# Substitutions in a nanobody against the ubiquinol-cytochrome c reductase iron-sulfur subunit

The target was the ubiquinol-cytochrome c reductase iron-sulfur subunit from Pseudomonadota.

Target sequence: MSVDQKMDCGRRRLLLATSAAGGALGVAAAVPFVASLTPSERAKAAGAPVEADISKLAPGEMMTVEWRGKPVWILHRTPEMLESLKKTDDRVSDPKSEKPMQPGYAQNEGRSIKPEYLVVVGICTHLGCSPSEKFKTGAESGMGADWPGGFLCPCHGSTFDLAGRVYKSKPAPTNLEVPPHKYLTDATLIIGEDGAA

Starting nanobody, numbered sequentially along the chain: EVQLVESGGGVVQPGGSLRLSCAASGFTDSSGSMYWYRQAAGIERELIASISSSGGAYYVDSVKGRFTISRDNSENTMYLQMNSLRAEDTGLYYCARIGFPERNRDHLTAYWGQGTLVTVSS

Predicted structure:
């Protein structure tokens, strides 16, 4: 064998080794990039279901969890808060929730699986502002003497009742979204998943 | 028909004790939360305690440590043990429940008893 033949074989092996090393370096560079995503960022990107512990959620209190980068509100409604829905039934634009802003199991007067817990996406359906809690009633609410409790979107003044139903003559076109959800236990709620798998 | 019936009210001296009961009927399940309210003369009814079907209890600060809420799901009955009673505890005590009635889930509302009177006086 000539030295030139060995050199040619060596150059091919070196080129193959360089190409394999380049491929391995490409894979190696991709691995740390993917691994640099935090677990919470990966969960958000995949749209994974979120567990919420409601065991300490007192009557009249609201908690917030994040799902798909959105705030999801869980409100423990008091008996009086539920009664307020009868007062708002003729003030809201879609009282029977005929627009599909909720799963079928939440198409009811309370827009809920368990009536004491309202689960809604806390994003105004007009232009995506975050509504404010207005749970005080009457004149002390700053919303007028016959305000029965609800939500106010500060951007363009849309108001919602305590089922997330939008008032008539407001810029928001629909009720607040009820996300897919289910109860694992009396104290544990899953947001983003229901029995339909 | 949905019914909530309170009992156990009466007259007691300051520092005394009473036990209230609320018997519920006409609900399709026992999983709804139950609530105790009280109403003093001339003021609005106020929530004082609640209990979930699993026994998770909540109390307002004015009764915490003195009142104990409990429930018996097999009898569909809630109780309020009231100790160290004060004159300010005088009022009508109502039980309330949120839940679906046996016949029609489209008539969701809160259900209230008629109240039982508690008088704390010497």
């Amino acid at each position: 064998m000539s030295v030139d033949q060995k050199m040619d074989c060596g150059r091919r092996r070196l080129l193959l080794a360089t190409s394999a090393a380049g491929g391995a370096l490409g894979v190696a560079a991709a691995v740390p990039f993917v691994a640099s995503l935090t677990p919470s960022e990966r969960a958000k990107a995949a749209g994974a279901p979120v567990e919420a512990d409601i065991s300490k959620l007192a009557p009249g209190e609201m908690m917030t969890v994040e799902w798909r980068g959105k705030p999801v509100w869980i409100l423990h409604r008091t008996p009086e808060m539920l009664e307020s829905l009868k007062k708002t039934d003729d003030r809201v634009s879609d009282p029977k929730s005929e627009k599909p802003m909720q799963p079928g199991y939440a198409q009811n007067e309370g827009r809920s699986i368990k009536p004491e817990y309202l689960v809604v996406v806390g994003i105004c359906t007009h232009l995506g502002c975050s509504p404010s809690e207005k749970f005080k009633t009457g004149a002390e609410s700053g919303m007028g003497a016959d305000w029965p409790g609800g939500f106010l979107c500060p951007c363009h003044g849309s108001t919602f009742d305590l089922a997330g139903r939008v008032y008539k003559s407001k810029p928001a076109p629909t009720n607040l979204e009820v996300p897919p959800h289910k109860y694992l236990t009396d104290a544990t709620l899953i947001i983003g998943e229901d029995g339909a798998a | 028909e949905v019914q909530l019936v309170e009992s156990g009210g009466g007259v007691v001296q300051p520092g005394g004790s009473l036990r209230l009961s609320c018997a519920a009927s006409g609900f399709t399940d026992s999983s709804g939360s139950m609530y105790w309210y009280r109403q003093a003369a001339g003021i609005e009814r106020e929530l004082i305690a609640s209990i979930s079907s699993s026994g998770g209890a909540y109390y307002v600060d004015s009764v915490k440590g003195r009142f104990t809420i409990s429930r018996d799901n097999s009898e569909n009955t809630m109780y309020l043990q009231m100790n160290s009673l004060r004159a300010e505890d005088t009022g009508l005590y109502y039980c309330a429940r949120i839940g679906f009635p046996e016949r029609n889930r489209d008539h969701l509302t809160a259900y209230w008893g008629q109240g039982t009177l508690v008088t704390v006086s010497s």

Every structure and every effect on binding was predicted by computer, and none was measured.

## Y35L

Tyr35, in the binder's CDR1, lay against target Pro59 and Pro79 and hydrogen-bonded to target His76. For the Y35L mutant, predicted affinity fell steeply relative to the starting design, which remained the parent. The mutant could not be placed reliably on the target, so its contacts were unknown. Leucine is hydrophobic but shorter and branched, and presumably could not replace a flat ring against the two prolines.

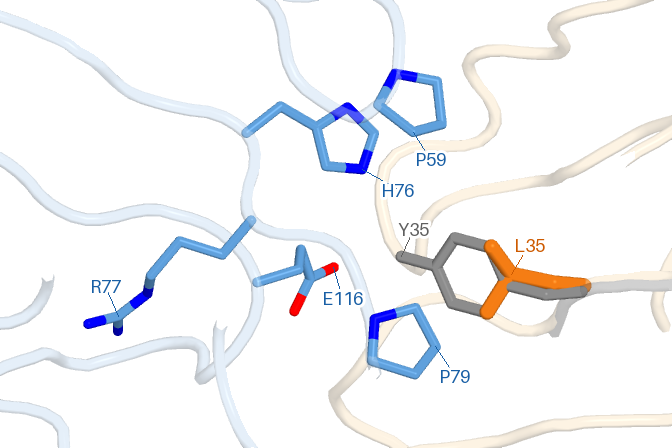
Y35L, with the old side chain gray, the new one orange, and target Pro59, His76 and Pro79 among the residues in blue. These views use one predicted model apiece and draw its polar contacts as dashes; the text counts only contacts that most of the models share.

## S50N

Ser50, in the binder's CDR2, only grazed target Pro59. Carrying S50N, the binder was impaired in predicted binding relative to the parent. Asparagine made fuller contact with Pro59, but two hydrogen bonds disappeared: binder Tyr37 to target Glu80, and binder Ser54 to target Asp186. The larger side chain may have nudged the binder out of position.

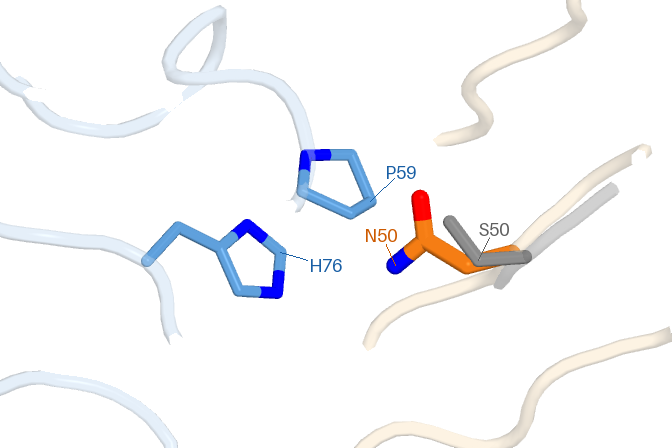
S50N beside target Pro59 and His76.

## S52D

Binder Ser52, also in CDR2, made marginal contact with target Asp186. The prediction flagged S52D as probably looser than the parent. The aspartate found no lasting partner, and binder Ser54 lost its hydrogen bonds and packing with Asp186. Repulsion between the two carboxylates was a likely cause.

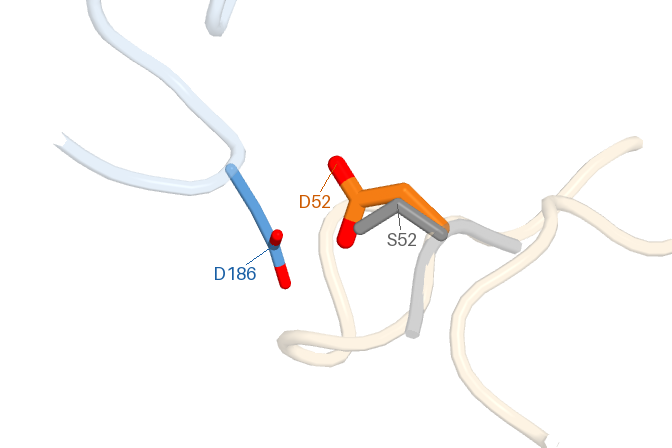
S52D beside target Asp186.

## P101R

Pro101, in the binder's CDR3, had no consistent contact with the target. P101R made predicted binding stronger, and this mutant became the parent. Arginine had no consistent contact either, so direct interactions did not explain the gain. Removing proline's backbone restriction may have let the loop settle more favorably.

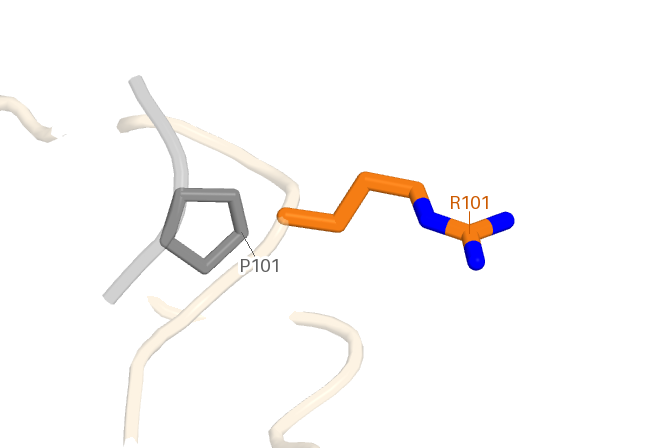
P101R, with no target residue near enough to be drawn.

## R105P

Arg105, further along the binder's CDR3, hydrogen-bonded to the backbone of target Ile113. The modelled grip of the R105P mutant loosened sharply compared with the parent's. Proline kept no stable contact with the target. It cannot donate a hydrogen bond, and its rigid ring may also have distorted the loop.

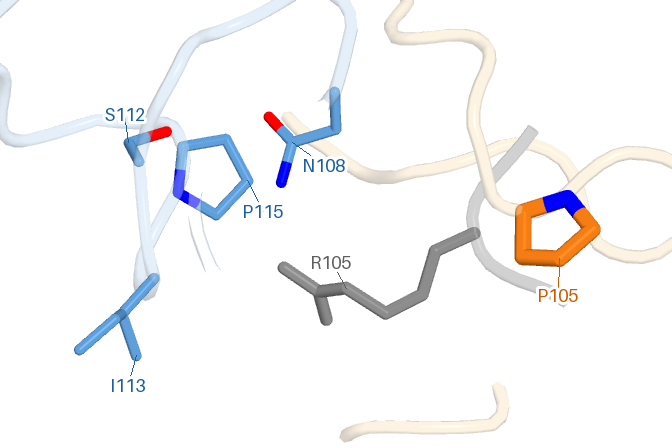
R105P with target Asn108, Ser112, Ile113 and Pro115.

## S33K

Binder Ser33, in CDR1, held target Glu116 through both backbone and side-chain hydrogen bonds. For the S33K mutant, computed affinity fell far below the parent's. Lysine kept the backbone bond and lay against target His76, Glu116 and Tyr117, but the side-chain bond was gone. Binder Ser53, Ala96 and Ile98 also lost contacts with target Asp186, Pro79 and Glu116, respectively. Although lysine complements glutamate in charge, its length probably disturbed the surrounding fit.

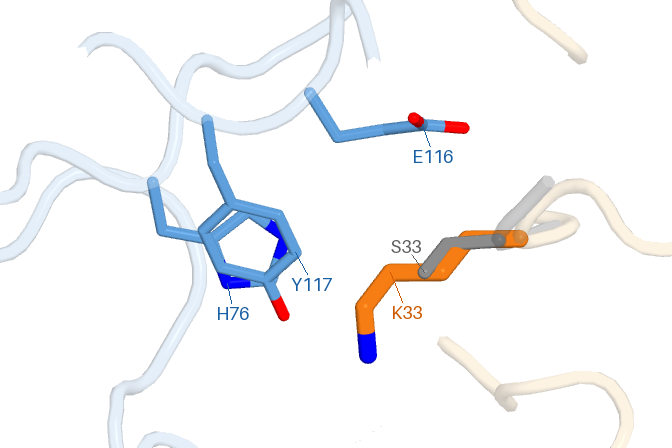
S33K with target His76, Glu116 and Tyr117.

## R105Y

This substitution put tyrosine in place of binder Arg105, the CDR3 partner of the target's Ile113 backbone. Carrying R105Y, the binder was predicted to bind less well than the parent. Tyrosine made no persistent contact, and binder Thr109 lost its hydrogen bond to target Lys86. Both replacements at position 105 gave up the bond to Ile113, suggesting that it needed arginine's long, flexible reach.

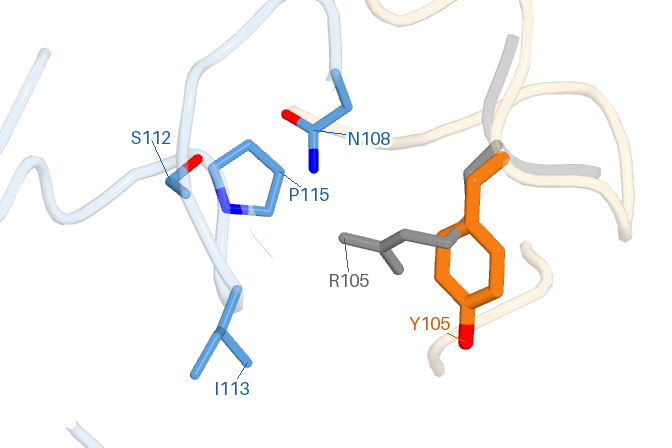
R105Y with target Asn108, Ser112, Ile113 and Pro115.

## S50G

S50G removed the binder's CDR2 serine side chain that brushed target Pro59. The mutant was flagged in the prediction as probably much looser than the parent. Glycine made no lasting contact. Binder Phe100 and Leu108 gained packing with target Asn108 and Gly110, respectively, while binder Thr109 lost its bond to target Lys86 and binder Trp112 its packing with target Glu80. These scattered changes did not readily explain so large a loss. Serine may have supported the local structure, where glycine was too flexible and asparagine too large.

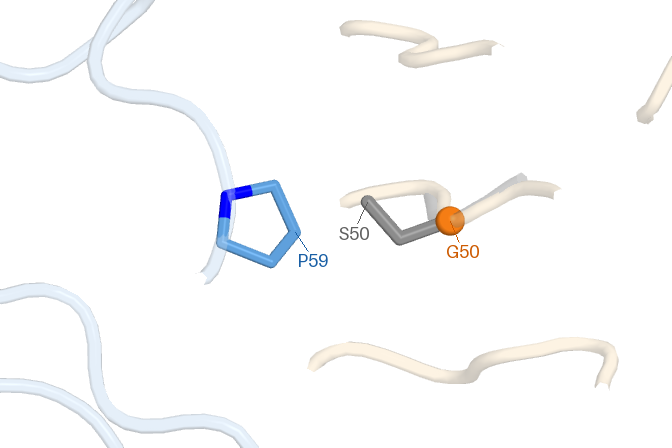
S50G beside target Pro59.

## L108V

Binder Leu108, in CDR3, rested against target Leu82, Glu109 and Pro115, with a backbone hydrogen bond to Glu109. L108V made computed binding stronger, and it joined P101R in the new parent. Valine kept all those contacts and added target Gly110. Binder Phe100 gained packing with target Ile113, and the backbones of binder Asp106 and target Glu109 formed a hydrogen bond.

The shorter side chain probably let CDR3 sit closer. That apparently outweighed two possible costs: binder Arg101 came near the similarly charged target Lys86, and binder Trp112 lost its packing with target Glu80.

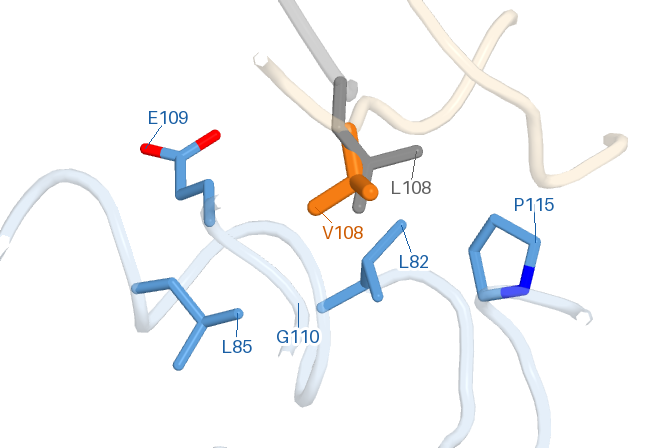
L108V with target Leu82, Glu109, Gly110 and Pro115.

## F100V

In this parent, Phe100 of CDR3 covered target Ile113 and Pro115. The predicted grip of the F100V mutant loosened. Valine scarcely reached Pro115. Binder His107 gained a hydrogen bond to target Glu109, but binder Arg105 lost its bond to Ile113, and binder Val108 and Trp112 lost packing with target Gly110 and Glu83, respectively. The large ring seemed to brace the loop as well as cover target surface.

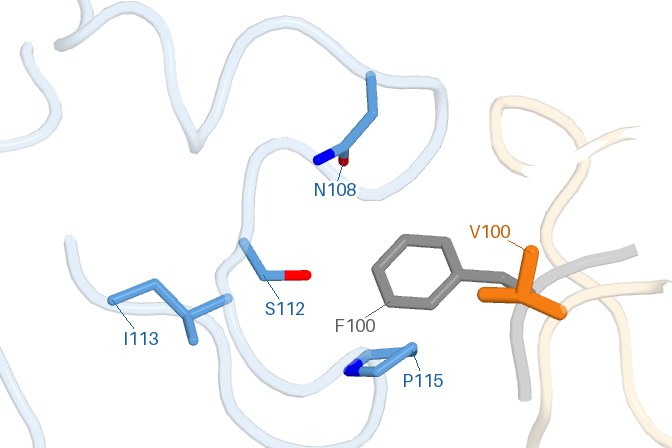
F100V with target Asn108, Ser112, Ile113 and Pro115.

## I98L

Binder Ile98, in CDR3, sat among target Pro79, Leu82, Pro115 and Glu116. I98L made no appreciable difference to predicted binding, and the parent was kept. Leucine touched the same four residues, although binder Ala96 lost contact with Pro79. Hydrophobic volume apparently mattered more here than where the side chain branched.

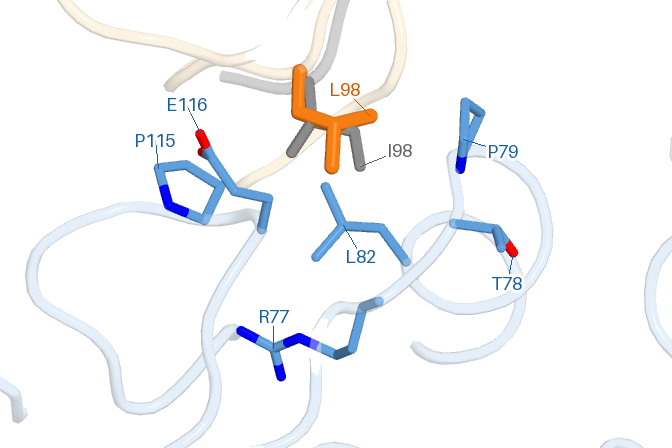
I98L, with the parent laid onto the mutant's pose, near target Pro79, Leu82, Pro115 and Glu116.

## Y35S

Serine replaced binder Tyr35, the CDR1 residue that contacted target Pro59 and Pro79 and bonded to target His76. For the Y35S mutant, predicted affinity fell greatly relative to the parent. Serine held none of those contacts. It retained a hydroxyl group, but was probably too short to reach the histidine or cover the prolines.

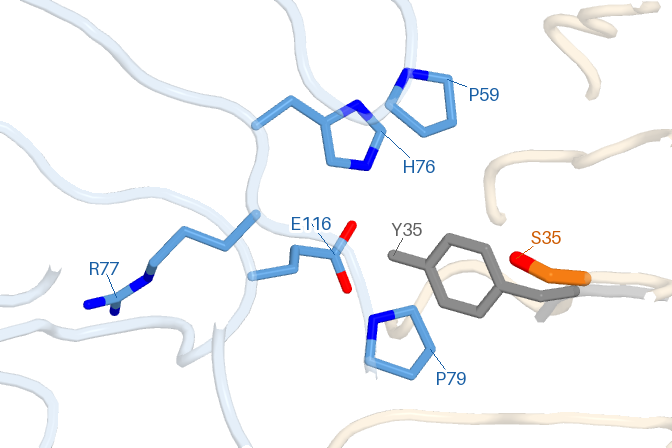
Y35S with target Pro59, His76 and Pro79.

## Y58F

Binder Tyr58, in CDR2, lay over target Ala58 and Pro59. Carrying Y58F, the binder was essentially unchanged in computed binding, and the substitution was not carried forward. Phenylalanine covered the same two residues, which suggested that the ring supplied the contact and the hydroxyl added little.

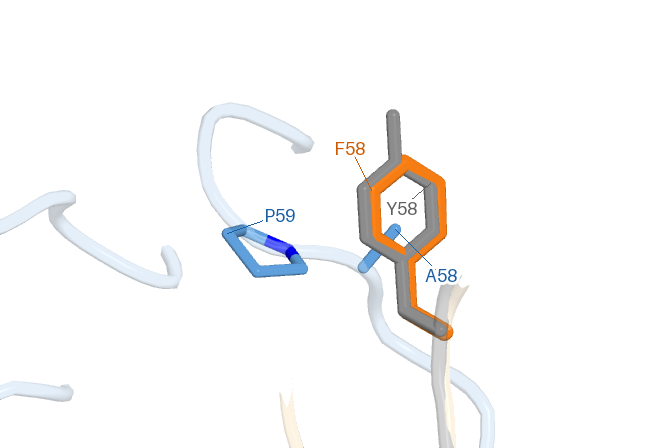
Y58F beside target Ala58 and Pro59.

## Y35K

Y35K placed a long, charged side chain where binder Tyr35 had met target Pro59, His76 and Pro79. The prediction flagged it as probably far looser than the parent. Lysine touched both prolines and formed a salt bridge with target Glu116, but lacked the His76 bond, and binder Ala96 lost contact with Pro79. A flexible chain probably covered the prolines less well than a ring, and the salt bridge may not have repaid the cost of taking a charge out of water.

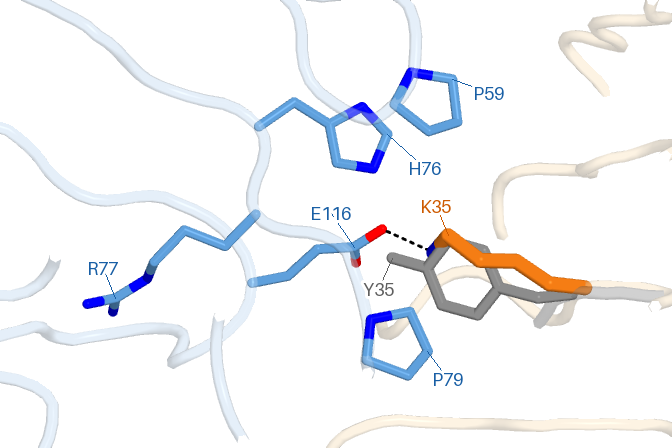
Y35K with target Pro59, His76, Pro79 and Glu116.

## Y35G

Y35G removed the whole side chain with which binder Tyr35 engaged the two target prolines and His76. The modelled grip of this mutant loosened drastically compared with the parent's. No dependable bound arrangement emerged, so no contacts could be assigned. Glycine presumably left a gap where the ring had been.

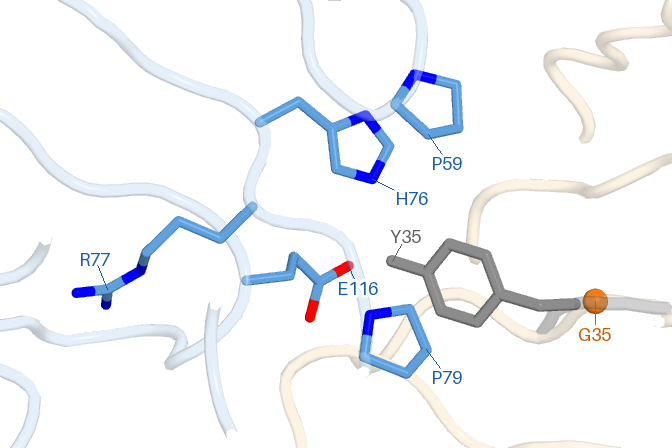
Y35G, with the mutant laid onto the parent's pose, near target Pro59, His76 and Pro79.

## Y35F

Y35F removed only the hydroxyl of binder Tyr35, which bonded to target His76 while the ring met target Pro59 and Pro79. For this mutant, predicted affinity stayed about level, and the parent was retained. Phenylalanine still lay against both prolines. Binder Ser33 switched its side-chain hydrogen bond from target Glu116 to His76. Binder Ser53 lost its bond to target Asp186 but, along with Ser54, packed against it, while binder Ala96 lost contact with Pro79.

Of the five replacements at position 35, only this aromatic one was tolerated, which pointed to the ring as the important feature.

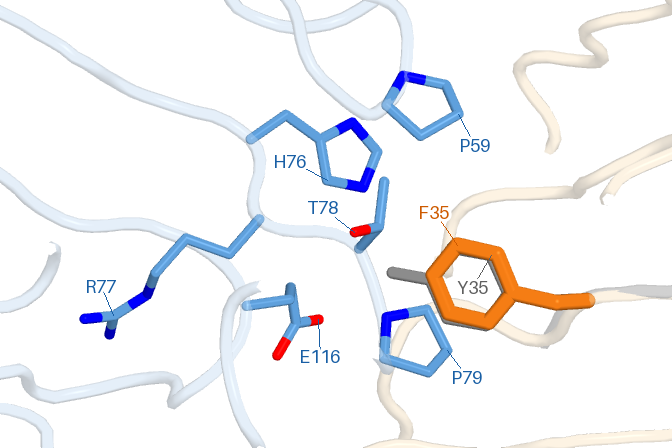
Y35F with target Pro59, His76, Pro79 and Glu116.

## The resulting design

The best design carried P101R and L108V. It was predicted to bind far better than the starting nanobody, and its interface was modelled with confidence.

Final sequence: EVQLVESGGGVVQPGGSLRLSCAASGFTDSSGSMYWYRQAAGIERELIASISSSGGAYYVDSVKGRFTISRDNSENTMYLQMNSLRAEDTGLYYCARIGFRERNRDHVTAYWGQGTLVTVSS

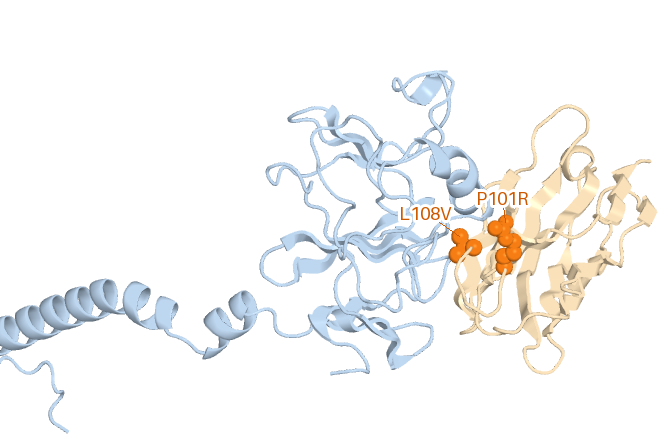
The whole final complex, with the target pale blue, the binder pale orange, and the side chains from P101R and L108V as orange spheres.

## What this target wants from a binder

The predictions favored aromatic and hydrophobic side chains over three target prolines. Binder position 35 needed a ring, tyrosine or phenylalanine, against Pro59 and Pro79, and either ring served at 58 against Pro59. Around Pro115, the binder did best with phenylalanine at 100, isoleucine or leucine at 98, and the compact valine at 108. Framework Tyr37 and Trp112 also met the target helix bearing Pro79, but were never varied.

Among the binder's polar positions, the predictions favored small serines at 33, 50 and 52, and arginine at 105 to reach the target's Ile113 backbone. Arginine was preferred to proline at 101, for reasons the contacts left unclear.

The changes to avoid, according to the predictions, were losing the ring at 35 or 100, lysine at 33, glycine or asparagine at 50, proline or tyrosine at 105, and a negative charge at 52, next to target Asp186.